# Changing a minibinder against a Chloroflexota acetyltransferase domain

A phenylalanine on one of the target's strands marked the site, with a loop of serine and glutamate just before it and two helices nearby. The target was an N-acetyltransferase domain-containing protein from Chloroflexota, and the starting design was an 81-residue minibinder. All structures and binding outcomes here came from computation, not experiment.

Target sequence: MKIELNLINESHVGEKYVDWLNDYDVVRYTEQRFTHHKESEIKSYVKHILSSESEFLYGIFHEGIHIGNIKIGPINTQHQVADIGYIIGEKTYWGKGVMTEAIRIASGYCKEIYKLKKITAGVYENNKASIKELQNNGFKQEGILRSQVDFEGDRINVLLFGKLL

Starting binder: SIEELEERLERLLARYRRLLKRFGFNTDFGSGFGFGSSFDNPDFSDFFKSSGDYDDLVEKLVKQREKIIDIQVEIYRAKQQ

Predicted structure:
């Protein structure tokens, strides 16, 4: 499946994007699951990120259709390292290798545009799909934050992954 | 061509530096694409809370950054051919 990563601006914030962030199934494994998100707040967030020197919010697009997001940063400019975070909002695109490909492209941007030496990602230990997508991109587990989050009434670990660029 | 895209990128970066310099920001972007290296990230919100003129500056800076990032992505794609 051919996808593109393009920078998000306020014009990409429509009903679908708002619905993703308020859909528990979509945000279940993210910190967004605790908050109801208004369109105005999402537009303000996007505007803020656009003014940031260290954070870059990309949309994941298939045939021009906005289907998810992947964020690069904050970039640590002293060490040339950044975290990444991602979602696929359109459920019909789940299980089709879309996120594996999005992480591959974002890794290329991190290496070739942002000149980073390493990227990292934290993932809930029970998010098996995300763990596999990171592993398919050559990320390796580097640590465990024990009992870090309350997930639906249970304490779970957060796994820390890294990829050298 | 990639050369044409890189020339356009350099023009956009020069414009961005001039905008920052007109309003007293440090224009040293460091190595690479100039985002964040040796760059003290000024708090634009503090800078613009005191004047409506700075809201127009922020809009110009944000639009210029969007253009810069878009052409950087375009160059990346062209190099993948």
């Amino acid at each position: 499946m051919k996808i593109e990563l393009n920078l998000i601006n306020e014009s990409h914030v429509g009903e679908k994007y708002v619905d993703w962030l308020n859909d528990y199934d979509v945000v279940r494994y993210t910190e967004q699951r605790f908050t109801h998100h208004k369109e105005s707040e999402i537009k303000s967030y996007v505007k803020h990120i656009l003014s940031s020197e260290s954070e870059f919010l990309y949309g994941i697009f298939h045939e021009g259709i906005h289907i998810g997001n992947i964020k690069i940063g904050p970039i640590n400019t002293q060490h040339q390292v950044a975290d990444i975070g991602y979602i696929i909002g359109e459920k019909t695109y789940w299980g089709k290798g879309v996120m594996t490909e999005a992480i591959r492209i974002a890794s290329g941007y991190c290496k070739e545009i942002y000149k980073l030496k390493k990227i990292t990602a934290g993932v809930y230990e029970n998010n098996k799909a995300s763990i596999k997508e990171l592993q398919n991109n050559g990320f390796k587990q580097e640590g465990i934050l024990r009992s870090q989050v309350d997930f639906e009434g249970d304490r779970i670990n957060v796994l820390l992954f890294g990829k050298l660029l | 061509s990639i050369e044409e895209l890189e020339e356009r990128l350099e023009r956009l970066l020069a414009r961005y530096r001039r905008l920052l310099k007109r309003f007293g920001f440090n224009t040293d972007f460091g190595s690479g694409f100039g985002f964040g290296s040796s760059f003290d990230n000024p708090d634009f919100s503090d800078f613009f809370k005191s004047s409506g003129d700075y809201d127009d500056l922020v809009e110009k800076l944000v639009k210029q950054r969007e253009k810069i990032i878009d052409i950087q992505v375009e160059i990346y794609r062209a190099k993948q051919q």

The binder's helix 3 made most of the initial contacts, running from target L50 and S51, past F56 and L7, to the target helix bearing Y109 and I113. Binder F35 also rested on target F56, and binder N41 on target E53. A script chose the changes, always in the binder, and each variant was built from and compared with the incumbent, the best design so far.

## The end of helix 3

The first variant combined F33W, Y76S and R77S. Loop residue F33 had no stable contact, Y76 lay against target G108, Y109, E112 and I113, and R77 touched target E4 while hydrogen-bonding to N6 and the L5 backbone. The predicted effect was strongly negative, and the starting design stayed. No reliable pose emerged, plausibly because serines were too short to replace either the ring or the arginine.

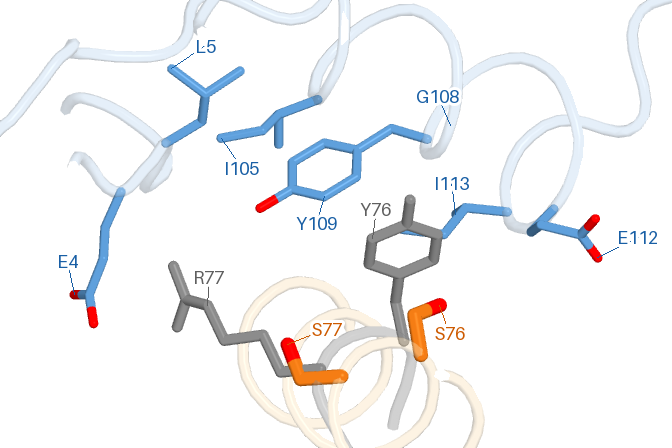
Y76S and R77S overlaid on the earlier pose near target E4, L5, Y109 and E112, with old side chains gray, new ones orange and target residues blue. The close-ups each come from a single predicted structure, whose polar contacts are dashed; the description keeps to bonds found in a majority of the models.

Next came K49E, in a loop without target contacts, and Y76F, at the tyrosine on the target's Y109 helix. The pair was computed to be favorable and became the incumbent. F76 still covered target G108, Y109 and E112, and binder R77 gained a salt bridge to target E4. The ring apparently did not need its hydroxyl, though the charge reversal at 49 may also have contributed.

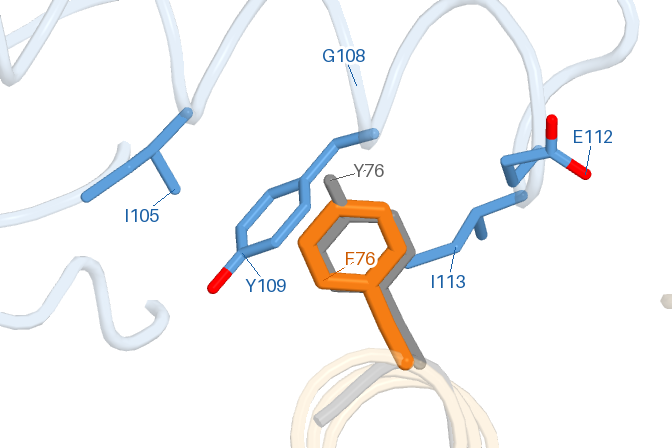
Y76F beside target G108, Y109, E112 and I113.

## From the target's S52 loop to its Y109 helix

F23Q, L61V, R65K and I69V were tried together. F23 and L61 had no lasting contacts, R65 hydrogen-bonded to the target's S52 backbone, and I69 sat on target L7 and F56. The predicted effect was positive, and all four were carried forward.

In a shifted pose, K65 hydrogen-bonded to the backbone of target I49, L50, S52 and E55 while leaning on L50 and F56. Lysine's compact charged tip probably suited the carbonyls where that helix ends, though the change was not isolated. V69 added target Y58, and V61 grazed target S51. Binder L20 reached target E53 and F76 reached target I113, while R77 lost its salt bridge.

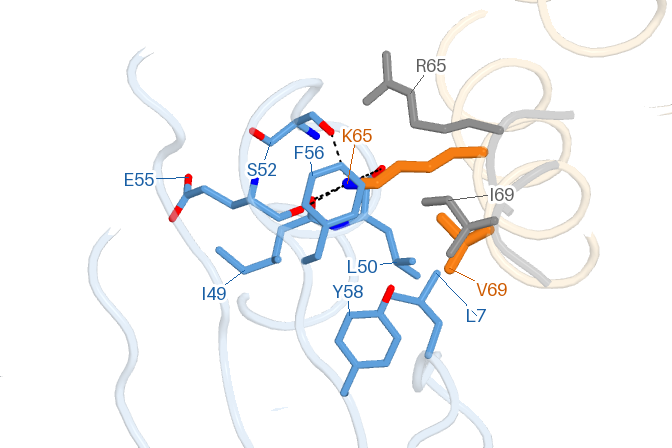
R65K and I69V among target L7, I49, L50, S52, E55, F56 and Y58.

The following variant carried Y16W, Q64V and Q80N. Y16, on helix 1, only brushed target S52 and E53, and neither glutamine held a contact. This set was computed to be favorable and became the incumbent. The pose moved, with W16 settling on target E53, N80 hydrogen-bonding to target E112, and V61 resting on target S51. V64 remained unengaged. The larger ring and shorter amide may each have secured an edge of the interface.

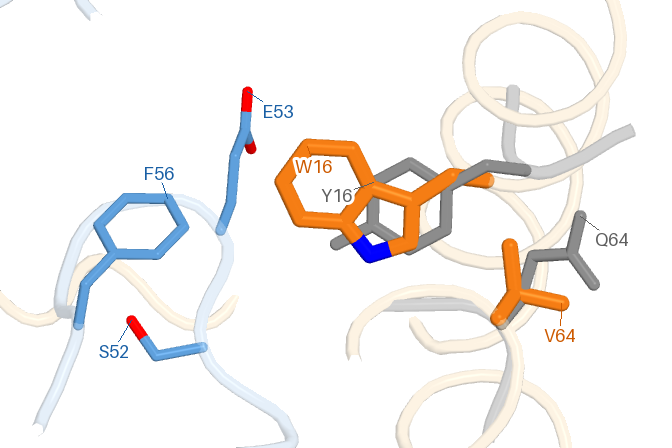
Y16W and Q64V, with target S52, E53 and F56.

F35H, F44H and F47Q replaced phenylalanines that had no regular contact in the incumbent, while F76L replaced the ring on target G108, Y109, E112 and I113. The predicted effect was negative, so none was kept. L76 missed target G108, the pose shifted, and N80 lost its bond to target E112. A flat ring may cover the space above a glycine better than leucine does.

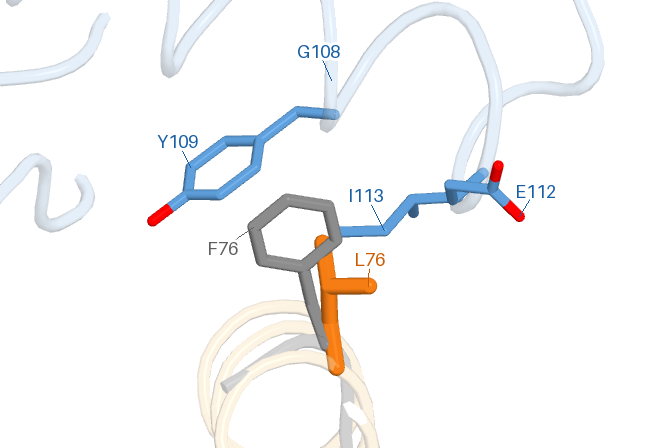
F76L against target G108, Y109, E112 and I113.

D28K and G30D in a loop, with F39W in helix 2, altered residues that did not engage the target. The predicted effect was neutral, and the incumbent stood. The replacements made no steady contacts either, which likely explained the indifference.

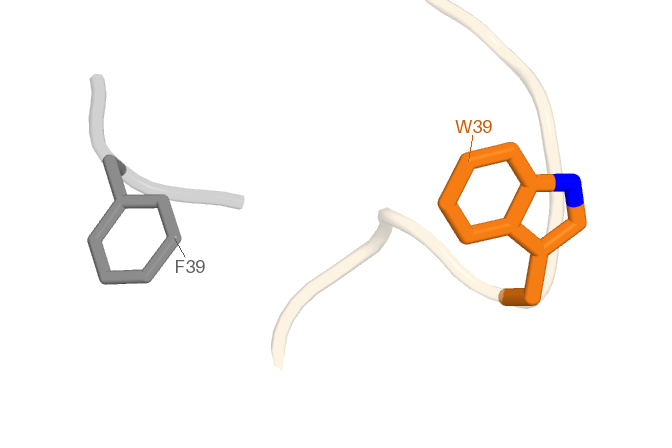
F39W, with the old binder overlaid on the new pose and no target residue near enough to draw.

Q23L was paired with K65E. In the incumbent, Q23 hydrogen-bonded to the target's S51 backbone, and K65 to the backbone of target I49, L50, S52 and E55. The pair was computed to be highly unfavorable and was dropped. The binder could not be placed with confidence. Glutamate would be repelled by carbonyl oxygens, and leucine's side chain cannot hydrogen-bond, so either could have been responsible.

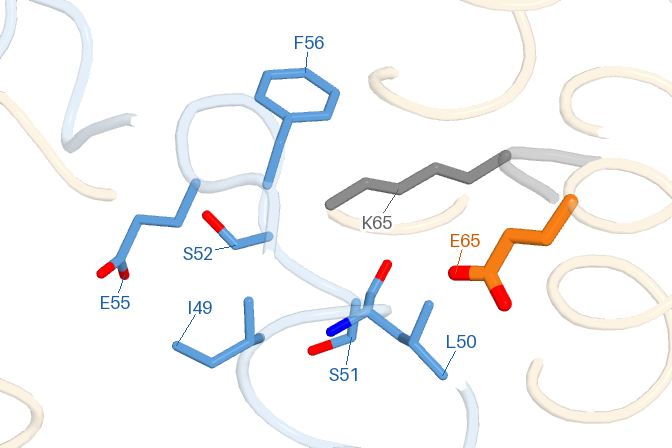
K65E overlaid on the earlier pose among target I49, L50, S52, E55 and F56.

Another variant joined F39K and F47I, both at non-contacting positions, to F76V and R77K. F76 had covered the target's Y109 helix, and R77 had spanned target E4, L5 and N6. The predicted effect was negative, leaving the incumbent in place. V76 reached only target Y109 and I113. K77 formed a salt bridge with target E4 but lacked arginine's bonds to L5 and N6. The pose shifted and N80 released target E112, so the new charge pair apparently did not offset the losses.

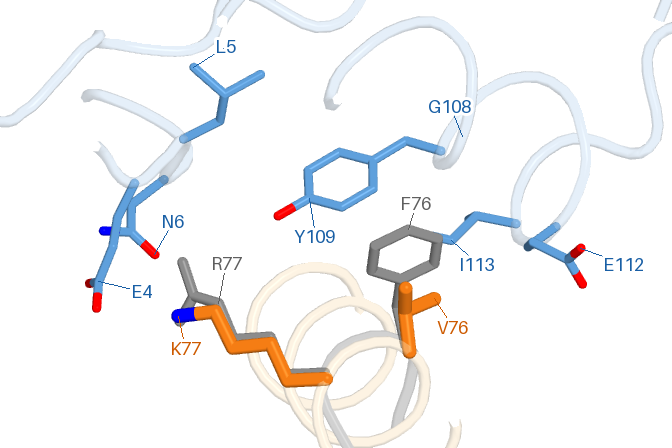
F76V and R77K near target E4, L5, N6, Y109 and I113.

K65L, V73I and R77K all fell on helix 3, where K65 had bonded to the backbone around target S52, V73 had touched target Y109, and R77 had held the target's E4–N6 strand. Computed to be very unfavorable, they were discarded. No dependable pose was found. R77K had appeared in a variant that still docked, which cast suspicion on the lost amine at 65 or the extra bulk at 73.

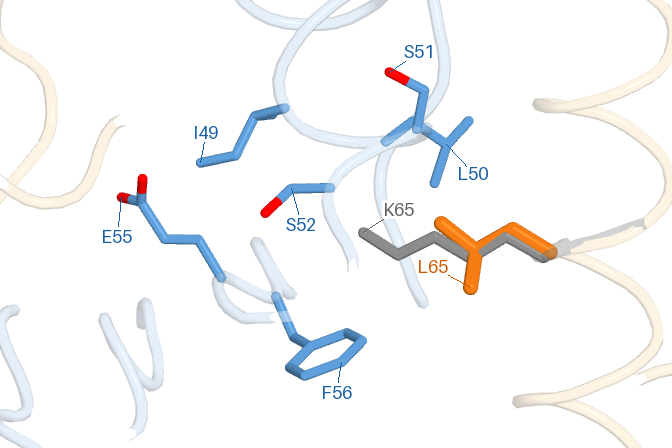
K65L with target I49, L50, S52, E55 and F56.

## The rim around target S51 and E53

W16S, S38I, F44S and V58D came as a group. W16 had rested on target E53, V58 had skimmed target K47 and S51, and the other two had no firm contact. The predicted effect was strongly negative, and the group was rejected. In an altered pose, S16 and D58 held nothing, and the V61 and N80 contacts vanished. I38 grazed target Y29, G85, Y86 and G122, and binder D40 made a backbone hydrogen bond with target Q32. Losing the tryptophan may have loosened the original arrangement.

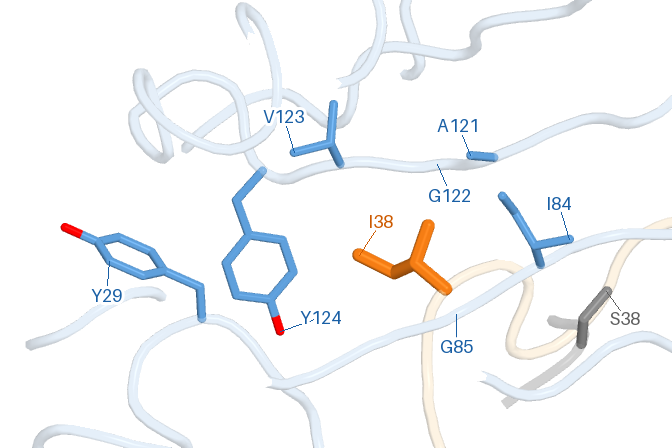
S38I near target Y29, G85 and G122, with the old binder overlaid on the new pose.

L20K, F47H and V58I changed a leucine on target E53, an unengaged loop residue, and the valine skimming target K47 and S51. They were computed to be unfavorable and were not retained. K20 still lay on target E53, without a salt bridge, and I58 made fuller contact with target S51. The contacts did not explain the decline.

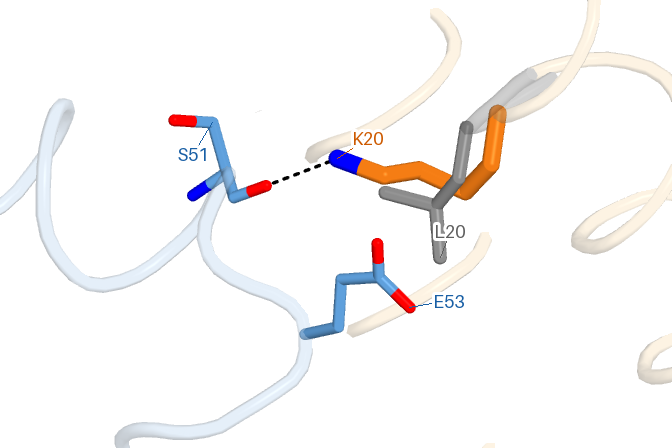
L20K beside target S51 and E53.

L20Y revisited the leucine on target E53, together with F35L at a position free of contacts. Here the predicted effect was negative, and the incumbent remained. Y20 touched target S52 as well as E53, so lost contact was not the explanation. Either change might have disturbed the binder's own packing.

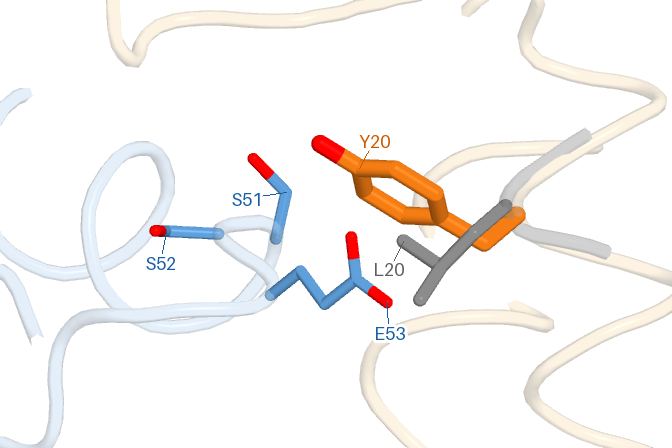
L20Y beside target S51, S52 and E53.

W16K and V62W replaced the tryptophan on target E53 and the valine on target L50 and S51. This combination was computed to be markedly unfavorable and was set aside. K16 formed a salt bridge with target E53, but W62 kept only target L50. The pose shifted, breaking V61's contact with target S51 and N80's with E112. The bulky ring at 62 may have displaced helix 3, or lysine may have been a poor substitute for the ring at 16.

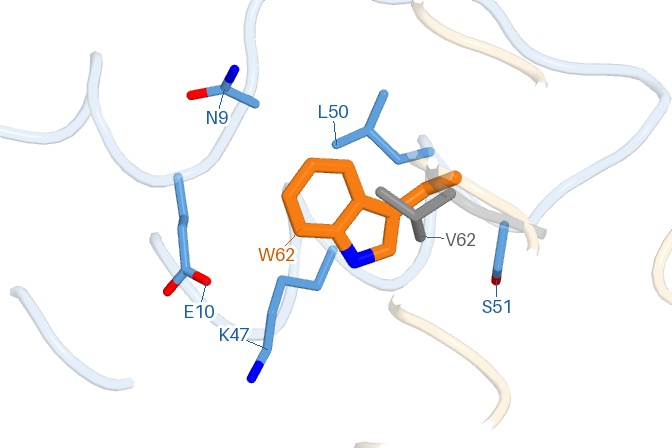
V62W near target N9, K47, L50 and S51.

## The contact face of helix 3

D28N, at a loop position without contacts, accompanied V69E and Q72K. V69 had nestled among target L7, F56 and Y58, and Q72 had leaned on target I113. The predicted effect was severely negative, and nothing was carried forward. The model gave no trustworthy pose, most plausibly because a carboxylate is costly to bury in a hydrophobic patch.

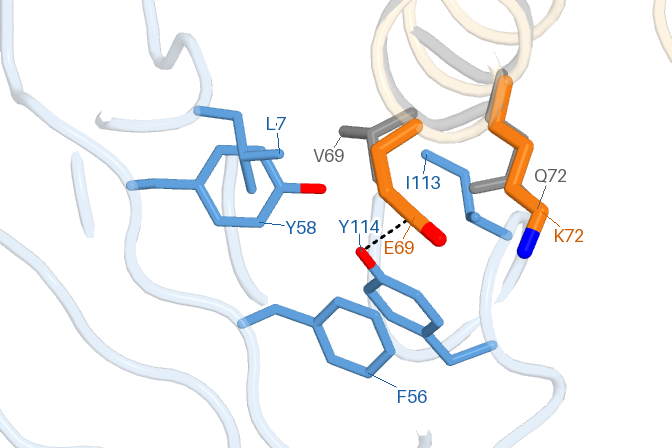
V69E and Q72K with target L7, F56, Y58 and I113.

F39V, F47R, V58W and F76P altered two non-contacting phenylalanines, the valine near target K47 and S51, and the ring on the target's Y109 helix. The set was computed to be very unfavorable and was dropped. No credible pose resulted. Proline would both remove the ring and disrupt helix 3, although the bulk at 58 could also have mattered.

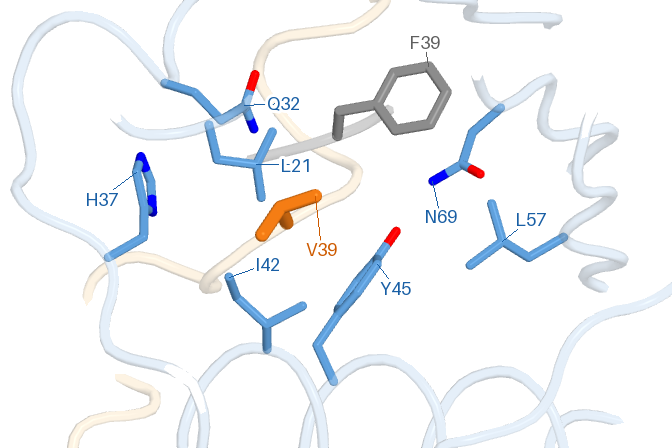
F39V, drawn with target L21, Q32, H37, I42 and Y45.

F76M and R77D changed the neighbors that had covered target G108 and Y109 and held target E4, L5 and N6. Their predicted effect was strongly negative, so the incumbent stayed. M76 retained target Y109, E112 and I113 but not G108, and D77 made no stable contact. As the pose moved, V58 met target K47 and N80 left target E112. Aspartate was probably too short for the strand and repelled by its glutamate.

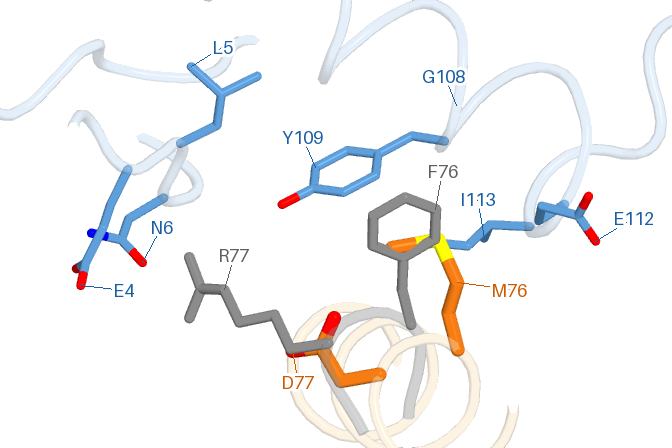
F76M and R77D near target E4, N6, G108, Y109 and E112.

F39G, E66D and V69D were combined. F39 had no contact, E66 hydrogen-bonded to target N9, and V69 occupied the patch of target L7, F56 and Y58. The variant was computed to be highly unfavorable and was rejected. Its placement was unreliable, again consistent with an acid being unsuited to position 69, though shortening E66 may have added to the cost.

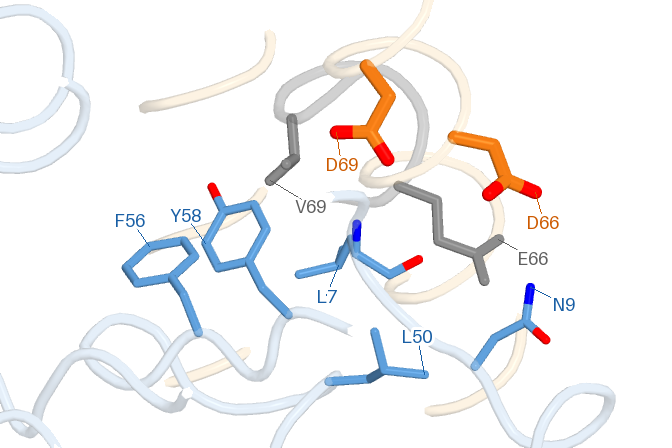
V69D and E66D overlaid on the earlier pose near target L7, N9, F56 and Y58.

F33M, V61S and R77G replaced an unengaged loop residue, the valine on target S51, and the arginine on target E4, L5 and N6. The predicted effect was negative, and they were not kept. None of the new residues held the target, the pose shifted, and N80's bond to target E112 disappeared. Trimming side chains at both ends of the helix 3 contact face likely weakened its modelled grip.

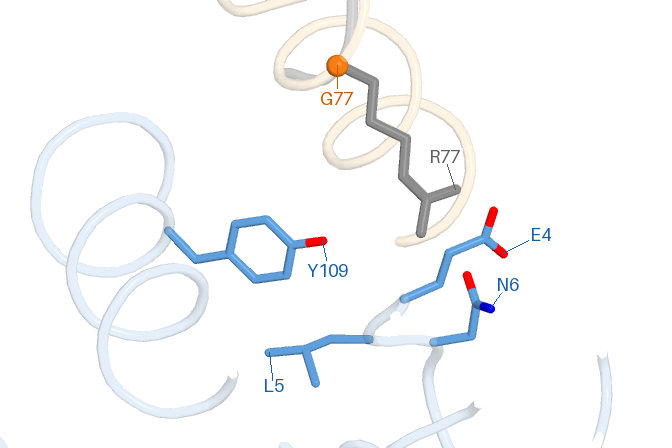
R77G beside target E4, L5, N6 and Y109.

## What the target wanted

The best design carried Y16W, F23Q, K49E, L61V, Q64V, R65K, I69V, Y76F and Q80N. Together these were computed to be far more favorable than the start, with a confidently predicted interface.

Final binder: SIEELEERLERLLARWRRLLKRQGFNTDFGSGFGFGSSFDNPDFSDFFESSGDYDDLVEKVVKVKEKIVDIQVEIFRAKNQ

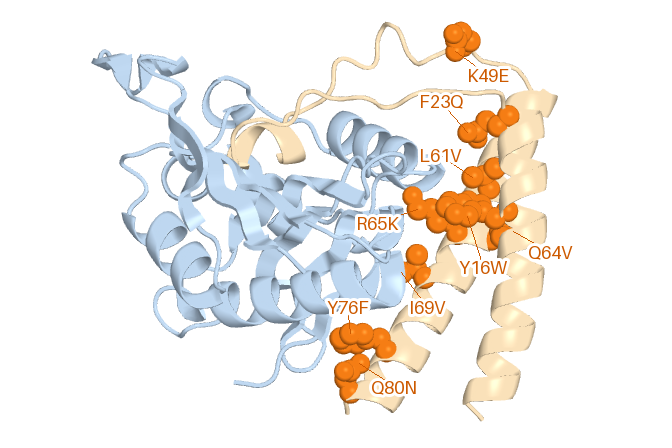
The whole final complex, with the target pale blue, the binder pale orange and side chains that differ from the start as orange spheres.

Because changes always came in groups, the preferences at single positions were inferences. The predictions favored an interface carried by helix 3, with lysine at 65 bonding to the backbone around target S52 and a small hydrophobic residue at 69 on target L7, F56 and Y58. They favored phenylalanine at 76 over target G108 and Y109, and arginine at 77 along target E4, L5 and N6.

Supporting these were valines at 61, 62 and 73, Q72 on target I113, and hydrogen bonds from E66 to target N9 and from N80 to target E112. On helix 1, the predictions favored W16 and L20 against target E53, with Q23 bonding to the target's S51 backbone.

They argued against acids at 65, 69 or 77, leucine at 65, non-aromatic residues at 16 or 76, and a bulky ring at 62. They also gave no support to trading an existing ring contact or hydrogen-bond network for a new salt bridge.